# Editing a nanobody against a Vibrio pseudouridine synthase

The starting design was a 124-residue nanobody (VHH) that sat against loops and helices of a Vibrio pseudouridine synthase, using all three CDRs. The target sequence may represent just one domain of the protein.

Target: MKLLLVELKELLKKHALWQTQEPTASAMSSQQPFSVDTLEPHEWLQWVFIQRIESMIKMGQPLPKGFEITPYFEEVWKLRPEYQEIILVLKKLDDNAK

Starting nanobody: EVQLVESGGGLVQPGGSLTLSCAASGFTFSIYSMAWYRQAPGKKRELVAGISSGGSTDYMDSVKGRFTISRDNAKNSVYLQMNSLRAEDTAVYYCATTWGWSEDPDAGFFVQLWGQGTLVTVSS

In silico complex, binder last:
């Protein structure tokens, strides 16, 4: 899990998707799945997903079963072949949490 | 509007059966994992069953063999078939979209959207 998260962060940086400033509190308060109304897919990965998983690891909490995020990114990035290597890491994350 | 609406709850005798339904609207249902949670009076909300976007299922041990989760992507719906019901199954049952499920009592970490809940009472 930790090594895959490092790889994910490096790929987001490689593709200029990694941000240094957190989205607004309003954007972070979305009540929709994957924050589709307020966050871009890469923003959800950085500011919701990665932060949550790293917090859980730091707190010693068990990771979720049935872990599945890849189908969302396959859909929203289906016309972005340059992001295929990111999707492959997400698939490894989904498989690792099984 | 983005929402989940549960139905099918009610009063049933021990040993009886109920089918819960959850209708999704306002989002692309077929690419999301879904789960059923329940909350008994005075208890924390707990996982009952989960189903992936591809149909893979998981159950808590206490319901395994008695409950069946299923989905119909064409109808934007998820179901919970509950058989051999017991008094300890009495709870409000919630449908949820999620990106993972956990037996940890703090199940809300992974839930992206909750339904309103439907009450199941198992009593003679």
């Amino acid at each position: 899990m930790k090594l895959l998260l490092v790889e994910l962060k490096e790929l987001l940086k490689k593709h200029a998707l990694w941000q240094t400033q957190e989205p607004t509190a309003s954007a972070m308060s979305s009540q929709q799945p994957f924050s589709v109304d307020t966050l871009e897919p890469h923003e959800w990965l950085q500011w919701v997903f990665i932060q949550r998983i790293e917090s859980m690891i730091k707190m010693g909490q068990p990771l979720p079963k049935g872990f599945e995020i890849t189908p969302y990114f396959e859909e929203v990035w289906k016309l972005r072949p340059e992001y295929q290597e990111i999707i492959l890491v997400l698939k490894k994350l989904d498989d690792n949490a099984k | 509007e983005v929402q989940l609406v549960e139905s099918g709850g009610g009063l049933v005798q021990p040993g009886g059966s109920l089918t819960l339904s959850c209708a999704a609207s306002g989002f692309t249902f077929s690419i999301y994992s879904m789960a059923w949670y329940r909350q008994a009076p005075g208890k924390k909300r707990e996982l009952v069953a989960g189903i992936s976007s591809g149909g893979s299922t998981d159950y808590m041990d206490s319901v395994k063999g008695r409950f069946t989760i299923s989905r119909d992507n064409a109808k934007n719906s998820v179901y919970l078939q509950m058989n051999s019901l017991r008094a300890e199954d009495t709870a409000v049952y919630y449908c949820a979209t999620t990106w993972g499920w956990s037996e940890d009592p703090d199940a809300g970490f992974f839930v992206q959207l909750w339904g309103q809940g439907t009450l199941v009472t198992v009593s003679s």

All structures and binding outcomes here came from a structure prediction model, and none was measured. Numbering runs sequentially along each chain, with no antibody scheme applied.

In CDR3, W99 lay among the target's W44, F49, R52, I53, F67 and I69, while the backbones of W99 and W101 hydrogen-bonded to the target loop spanning K65 to E68. Nearby, F109 and F110 covered target R52, M56 and P64. The nanobody's Y32 and Q112 rested on a second target loop at P33 and F34, its S33 and S53 hydrogen-bonded to target E68, and its I31 reached the target helix carrying P71, Y72 and E75. Each candidate was built on the running best and compared with it.

## 1. Y32S + F110H

Y32 in CDR1 had rested against target P33 and F34, and F110 in CDR3 against target M56 and P64. Replacing both gave a predicted loss. S32 only grazed target P33, and H110 found no lasting partner. New contacts from the nanobody's G26 and F27 did not compensate. Both edits took cover away from nonpolar patches, so either could have been responsible.

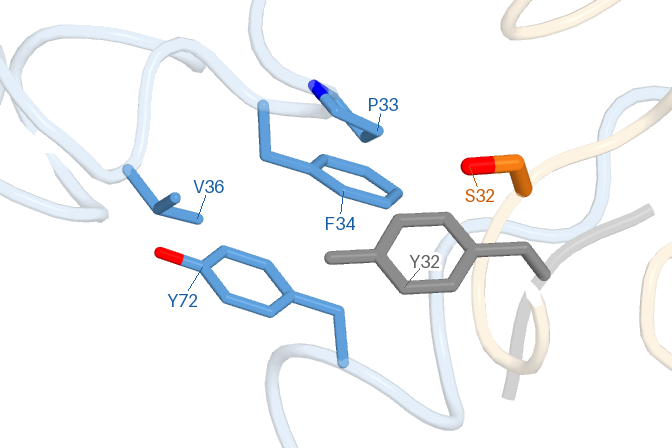
Y32S beside target P33, F34, V36 and Y72, with the old side chain in gray, the new one in orange and target residues in blue. Throughout, dashed lines are the polar contacts of just the one model drawn; the text counts only contacts that most of the models share.

## 2. S53L + E103D

S53 in CDR2 had hydrogen-bonded to target E68 through both backbone and side chain, while E103 in CDR3 only brushed target K65. The candidate was less likely to bind, by the model. L53 kept the backbone bond and leaned on target E68 and P71, and D103 made no consistent contact. Losing the serine hydroxyl beside a carboxylate was a plausible cost, though that edit was not isolated.

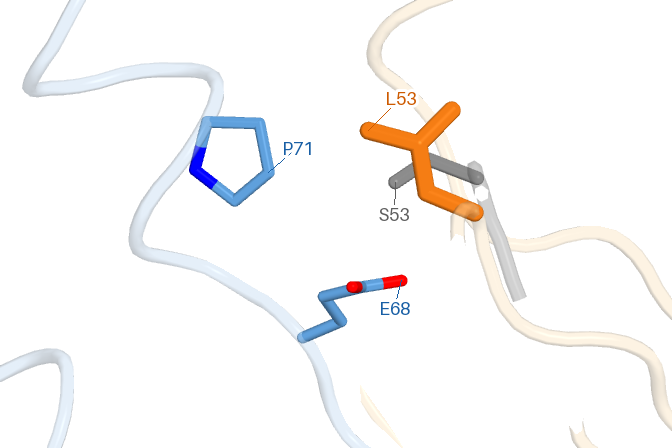
S53L with target E68 and P71.

## 3. W101N + Q112F

Both edits fell in CDR3, where W101 had lain along target K65 and G66, bonded to the K65 backbone, and Q112 had touched target P33 and F34. The predicted loss was large. The model could not place the nanobody reliably, leaving no contacts to interpret. Removing the broad indole surface or crowding the target with a rigid ring at 112 might each explain it.

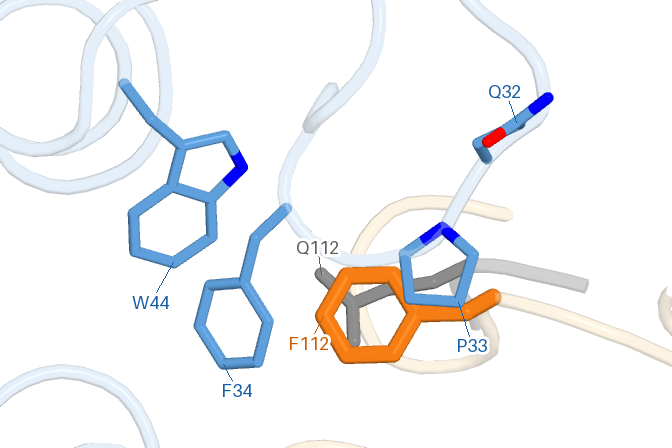
Q112F near target Q32, P33, F34 and W44.

## 4. S53K

This single edit put lysine in place of the serine bonded to target E68. By the model, the nanobody became far less likely to bind, and no dependable binding geometry emerged. Lysine beside glutamate looks attractive on charge alone, but the backbone here was already within bonding distance of E68. A short hydroxyl side chain probably suited that spacing better.

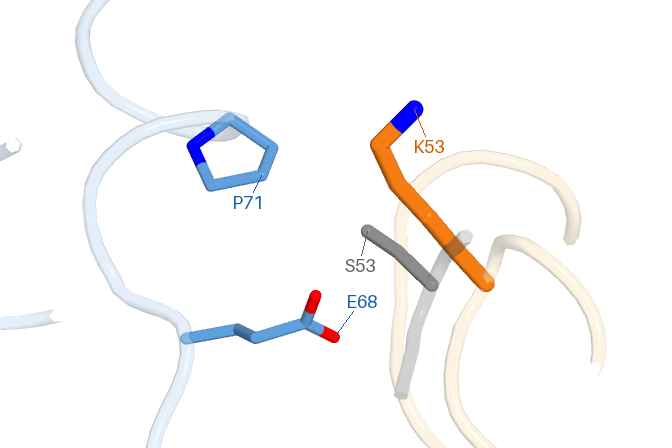
S53K beside target E68 and P71.

## 5. W99Y + F110L

W99 had occupied the largely hydrophobic pocket around target W44, F49 and F67, with F110 covering the neighbouring target M56 and P64. Shrinking both brought a large predicted loss. The complex was too uncertain to yield contacts. Together the edits may have removed too much nonpolar surface, but their separate effects could not be read.

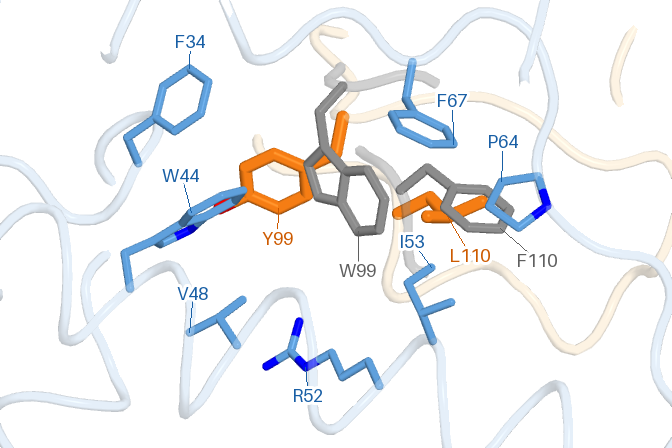
W99Y + F110L among target F34, W44, V48, R52, I53, P64 and F67.

## 6. G100L + Q112Y

G100 in CDR3 had skimmed the target loop from P64 to F67, and Q112 had sat against target P33 and F34. This candidate was much less likely to bind, by the model, which found no convincing placement for it. Leucine may have been too bulky where the two backbones ran close together, and tyrosine may have crowded the other loop.

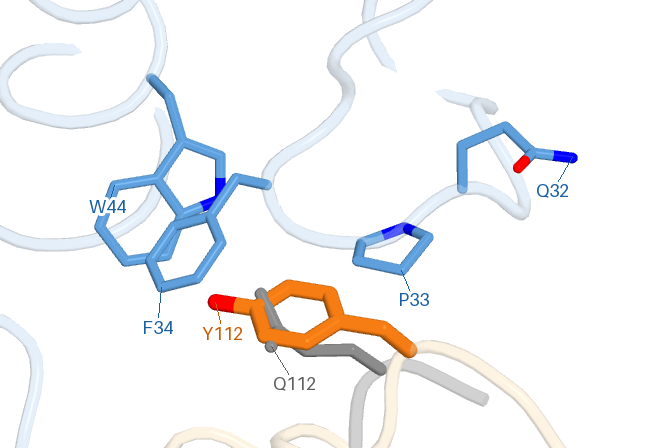
Q112Y near target Q32, P33, F34 and W44.

## 7. I31F

I31 in CDR1 had touched the target helix at P71, Y72 and E75. Phenylalanine there produced a predicted loss. The ring reached the same residues, but bonding around target E68 rearranged: the nanobody's S52 and G54 gained hydrogen bonds to it, while S33 and the W99 backbone lost theirs. W99 also left target F67. The larger residue probably nudged the nanobody out of its preferred seat.

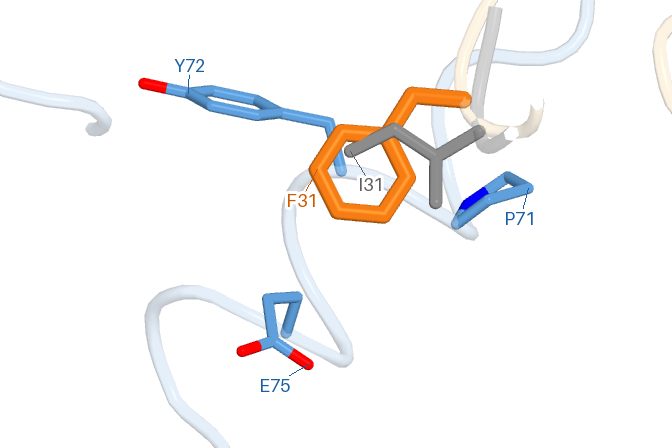
I31F against target P71, Y72 and E75.

## 8. D58I + F110R

D58 in CDR2 had made only glancing contact with target K65, whereas F110 had covered target M56 and P64. The model rated the pair less likely to bind. I58 had no stable partner, and R110 lay against target R52, bringing two positive charges together. Trading a hydrophobic contact for repulsion was a likely cause, although removing an acid near target K65 could have contributed.

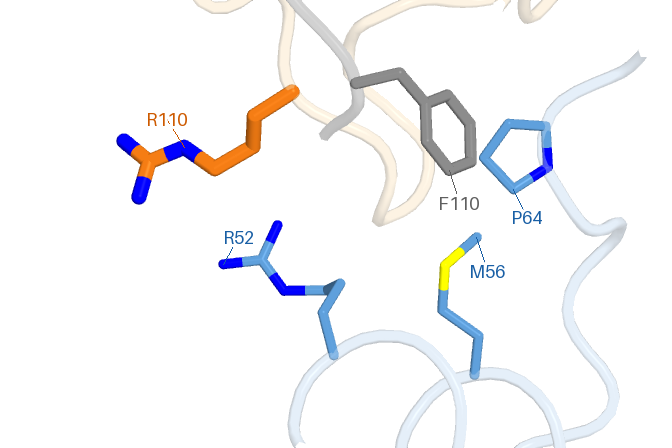
F110R with target R52, M56 and P64.

## 9. S33Q + F109Y

S33 in CDR1 had hydrogen-bonded to target E68. F109 in CDR3 had leaned on target R52 and bonded to it through its own backbone. The result was a predicted gain, and both edits entered the running best. Q33 reached the backbone of target G66, while Y109 kept the R52 interactions and added target M56. Either glutamine's longer reach or tyrosine's extra contact could have helped.

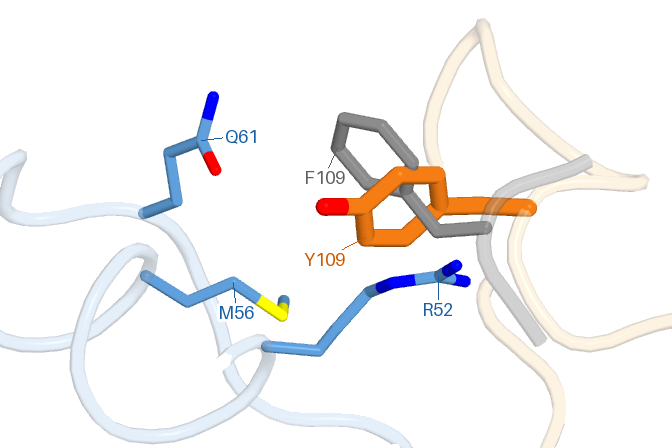
F109Y beside target R52, M56 and Q61.

## 10. W99F + G100Y

W99 had filled the target's aromatic pocket, and G100 had passed lightly over target P64 to F67. Changing them together caused a large predicted loss, with no trustworthy arrangement of the two chains. As in candidate 6, a big residue at 100 may have forced the paired backbones apart, though the smaller ring at 99 could also have mattered.

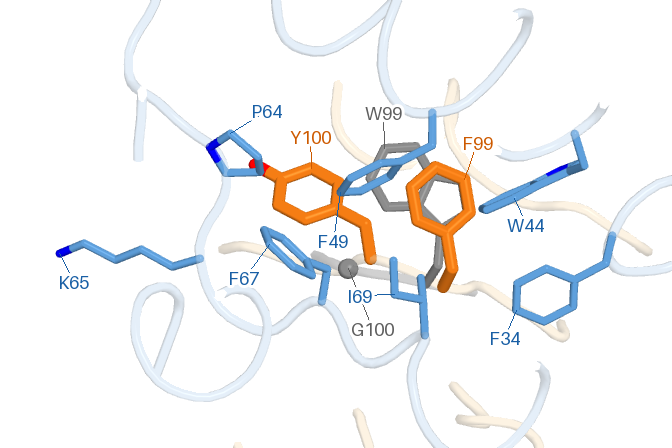
W99F + G100Y among target F34, W44, F49, P64, K65, F67 and I69.

## 11. T97V

T97, at the base of CDR3, had only just reached target P33. Valine made the nanobody more likely to bind, by the model, and was carried forward. V97 settled against the proline ring. Since valine keeps threonine's branched shape but swaps a hydroxyl for a methyl, it probably matched this nonpolar surface without needing more room.

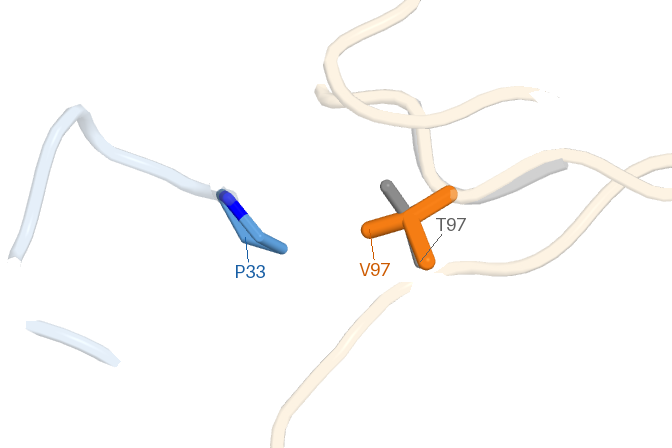
T97V next to target P33.

## 12. V97Y

The new valine, seated on target P33, was changed to tyrosine. A large predicted loss followed. Y97 touched both target P33 and F34, but Q112 lost target F34 and W99 lost target R52. The ring seemed to win its contact by displacing neighbours, suggesting that this site had space only for a compact residue.

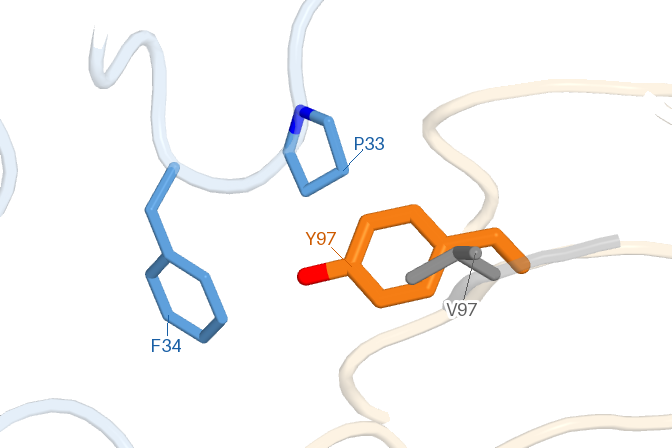
V97Y with target P33 and F34.

## 13. Q33S + Y109F

These edits reversed candidate 9 while keeping V97. Q33 had bonded to the target G66 backbone, and Y109 had touched target R52 and M56. By the model, the reverted design was less likely to bind. S33 returned to target E68, and F109 gave up M56. This supported the value of the earlier pair without separating its members.

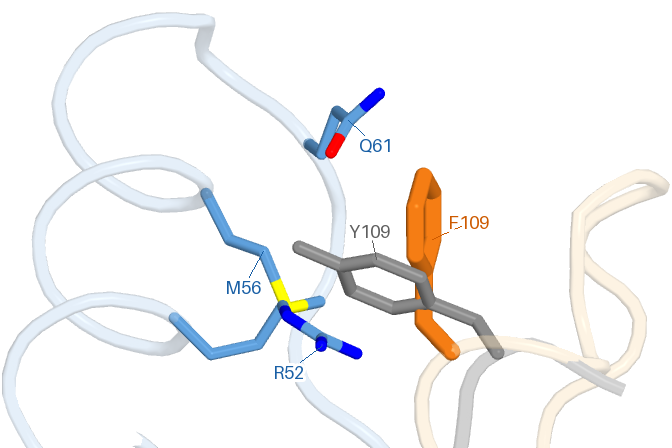
Y109F beside target R52, M56 and Q61.

## 14. Y109A

Alanine removed the ring that had lain over target R52 and M56. Predicted binding was essentially unchanged, and the running best kept Y109. A109 lost the side-chain contacts but preserved the backbone hydrogen bond to target R52. The ring therefore looked dispensable, pointing indirectly to Q33 as the more useful half of candidate 9.

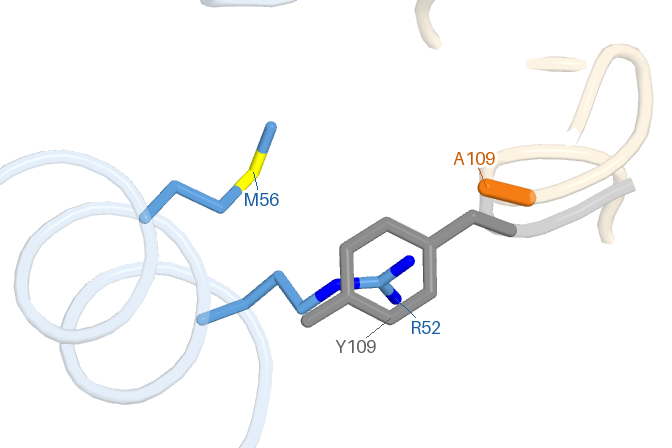
Y109A with target R52 and M56.

## 15. Q33W + L113V

Q33 had supplied the hydrogen bond to target G66, and L113 in CDR3 had touched target P33. The candidate came out far less likely to bind, by the model. W33 spread across target G66, F67 and E68, V113 met target Q32 and P33, and W101 gained a backbone bond to target G66. These contacts did not readily explain so large a drop, though losing glutamine's bond or accommodating tryptophan may have been costly.

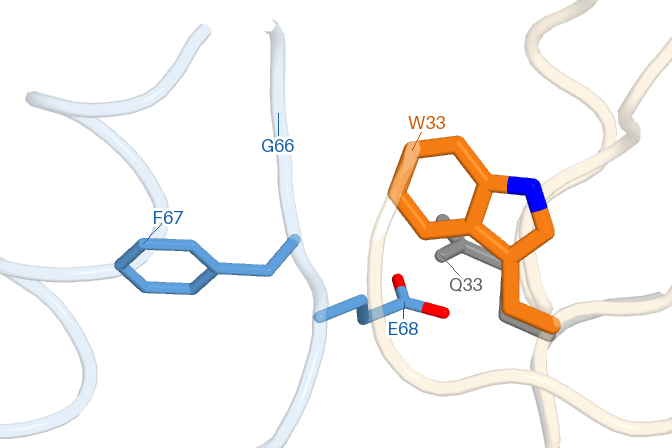
Q33W against target G66, F67 and E68.

## 16. F110L + Q112D

In the running best, F110 touched target R52, M56 and P64, and Q112 touched target P33 and F34. Editing both led to a predicted loss. L110 retained only P64, while D112 kept P33 and hydrogen-bonded to the F34 backbone. Elsewhere, W99 and Y109 lost interactions with target R52, and E103 lost a salt bridge to target K65. Thinner coverage at 110 may have outweighed the new bond.

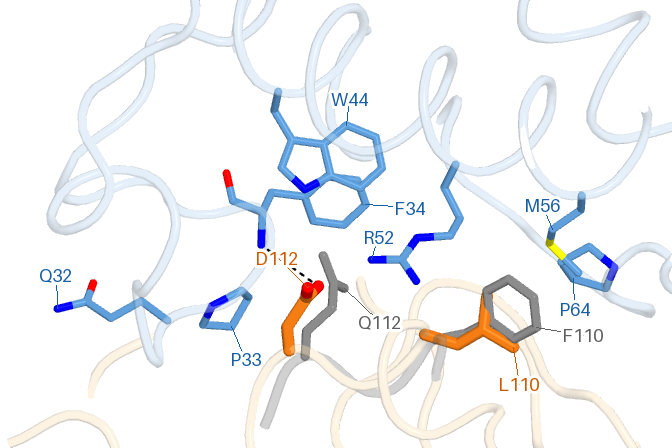
F110L + Q112D among target Q32, P33, F34, W44, R52, M56 and P64.

## 17. G100A + P105A

G100 had hovered at the edge of contact with target P64 to F67, while P105, further along CDR3, had no regular target partner. The two alanines gave a predicted gain and joined the running best. A100 nestled against target P64 and F67, Q33 added contact with target E68, and A105 stayed off the interface. A methyl plausibly filled a gap too small for leucine or tyrosine, although removing proline might also have relaxed the loop.

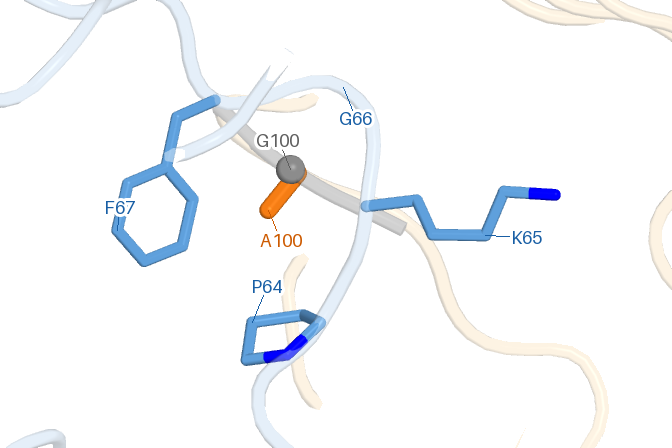
G100A beside target P64, K65, G66 and F67.

## 18. W99Y + G108S

W99 had contacted target W44, F49, R52, I53, F67 and I69, whereas G108 in CDR3 had no persistent contact. This pair was more likely to bind, by the model, and both edits were kept. Y99 let go of target R52 and I53 but held the rest of the pocket and the backbone bond to target E68. S108 remained off the target.

The contacts alone did not explain the gain. Serine may have steadied the loop, or tyrosine may have fitted well alongside A100 and F110. In candidate 5, the same W99Y had appeared with F110L and without the later edits, so context probably mattered.

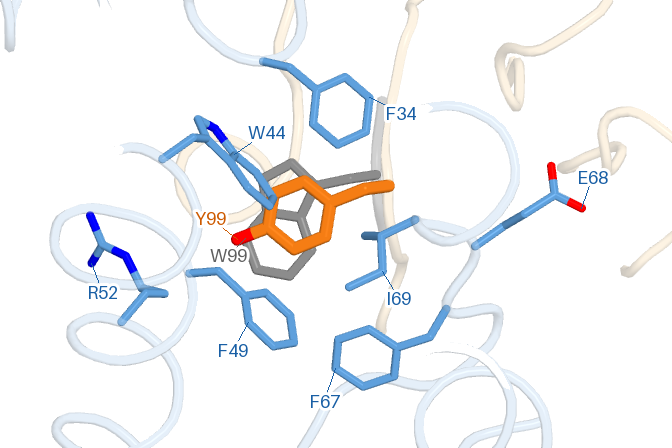
W99Y among target F34, W44, F49, R52, F67, E68 and I69.

## The final design

Candidate 18 was the overall best, a large predicted gain over the start. It carried S33Q + T97V + W99Y + G100A + P105A + G108S + F109Y, and its interface was modelled with confidence. That interface also included a salt bridge from D58 to target K65 and a contact from S102 to target P64.

Final nanobody: EVQLVESGGGLVQPGGSLTLSCAASGFTFSIYQMAWYRQAPGKKRELVAGISSGGSTDYMDSVKGRFTISRDNAKNSVYLQMNSLRAEDTAVYYCAVTYAWSEDADASYFVQLWGQGTLVTVSS

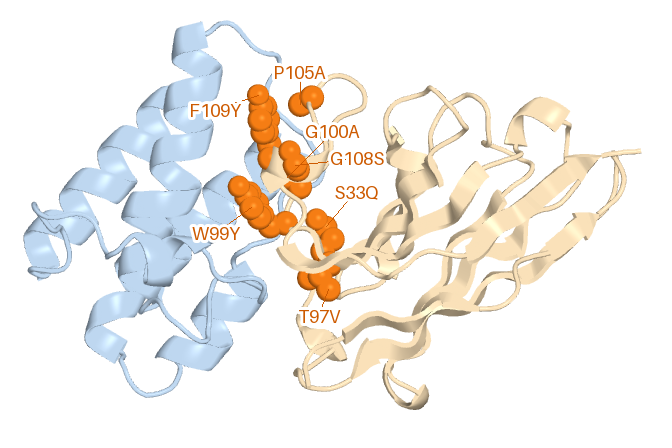
The whole final complex, with the target in pale blue, the nanobody in pale orange and side chains that differ from the start as orange spheres.

## What this target wants from a binder

The predictions favored a CDR3 that paired its backbone with the target's K65 to E68 loop and set an aromatic residue at 99 among target W44, F49, F67 and I69. Tryptophan served there, as did tyrosine in the final context. The best design flanked it with a small alanine at 100, kept W101 along the loop, and covered target M56 and P64 with F110. Every candidate that replaced F110 fared worse, though each carried a second edit. The ring at 109 mattered little.

Around target P33 and F34, the model preferred a compact, nonpolar valine at 97, with the nanobody's Y32, Q112 and L113 retained. On the polar side, it favored glutamine at 33, reaching the target G66 backbone, and serine at 53, bonding to target E68.

Excess bulk was the main thing to avoid. Phenylalanine at 31, lysine at 53 and tyrosine at 97 each lowered predicted binding alone, and large residues at 100 or aromatics at 33 and 112 appeared only in pairs with large predicted losses. A positive charge at 110, beside target R52, also looked unfavorable. The predicted gains came from modest changes that preserved the backbone pairing and the hydrophobic contacts around it.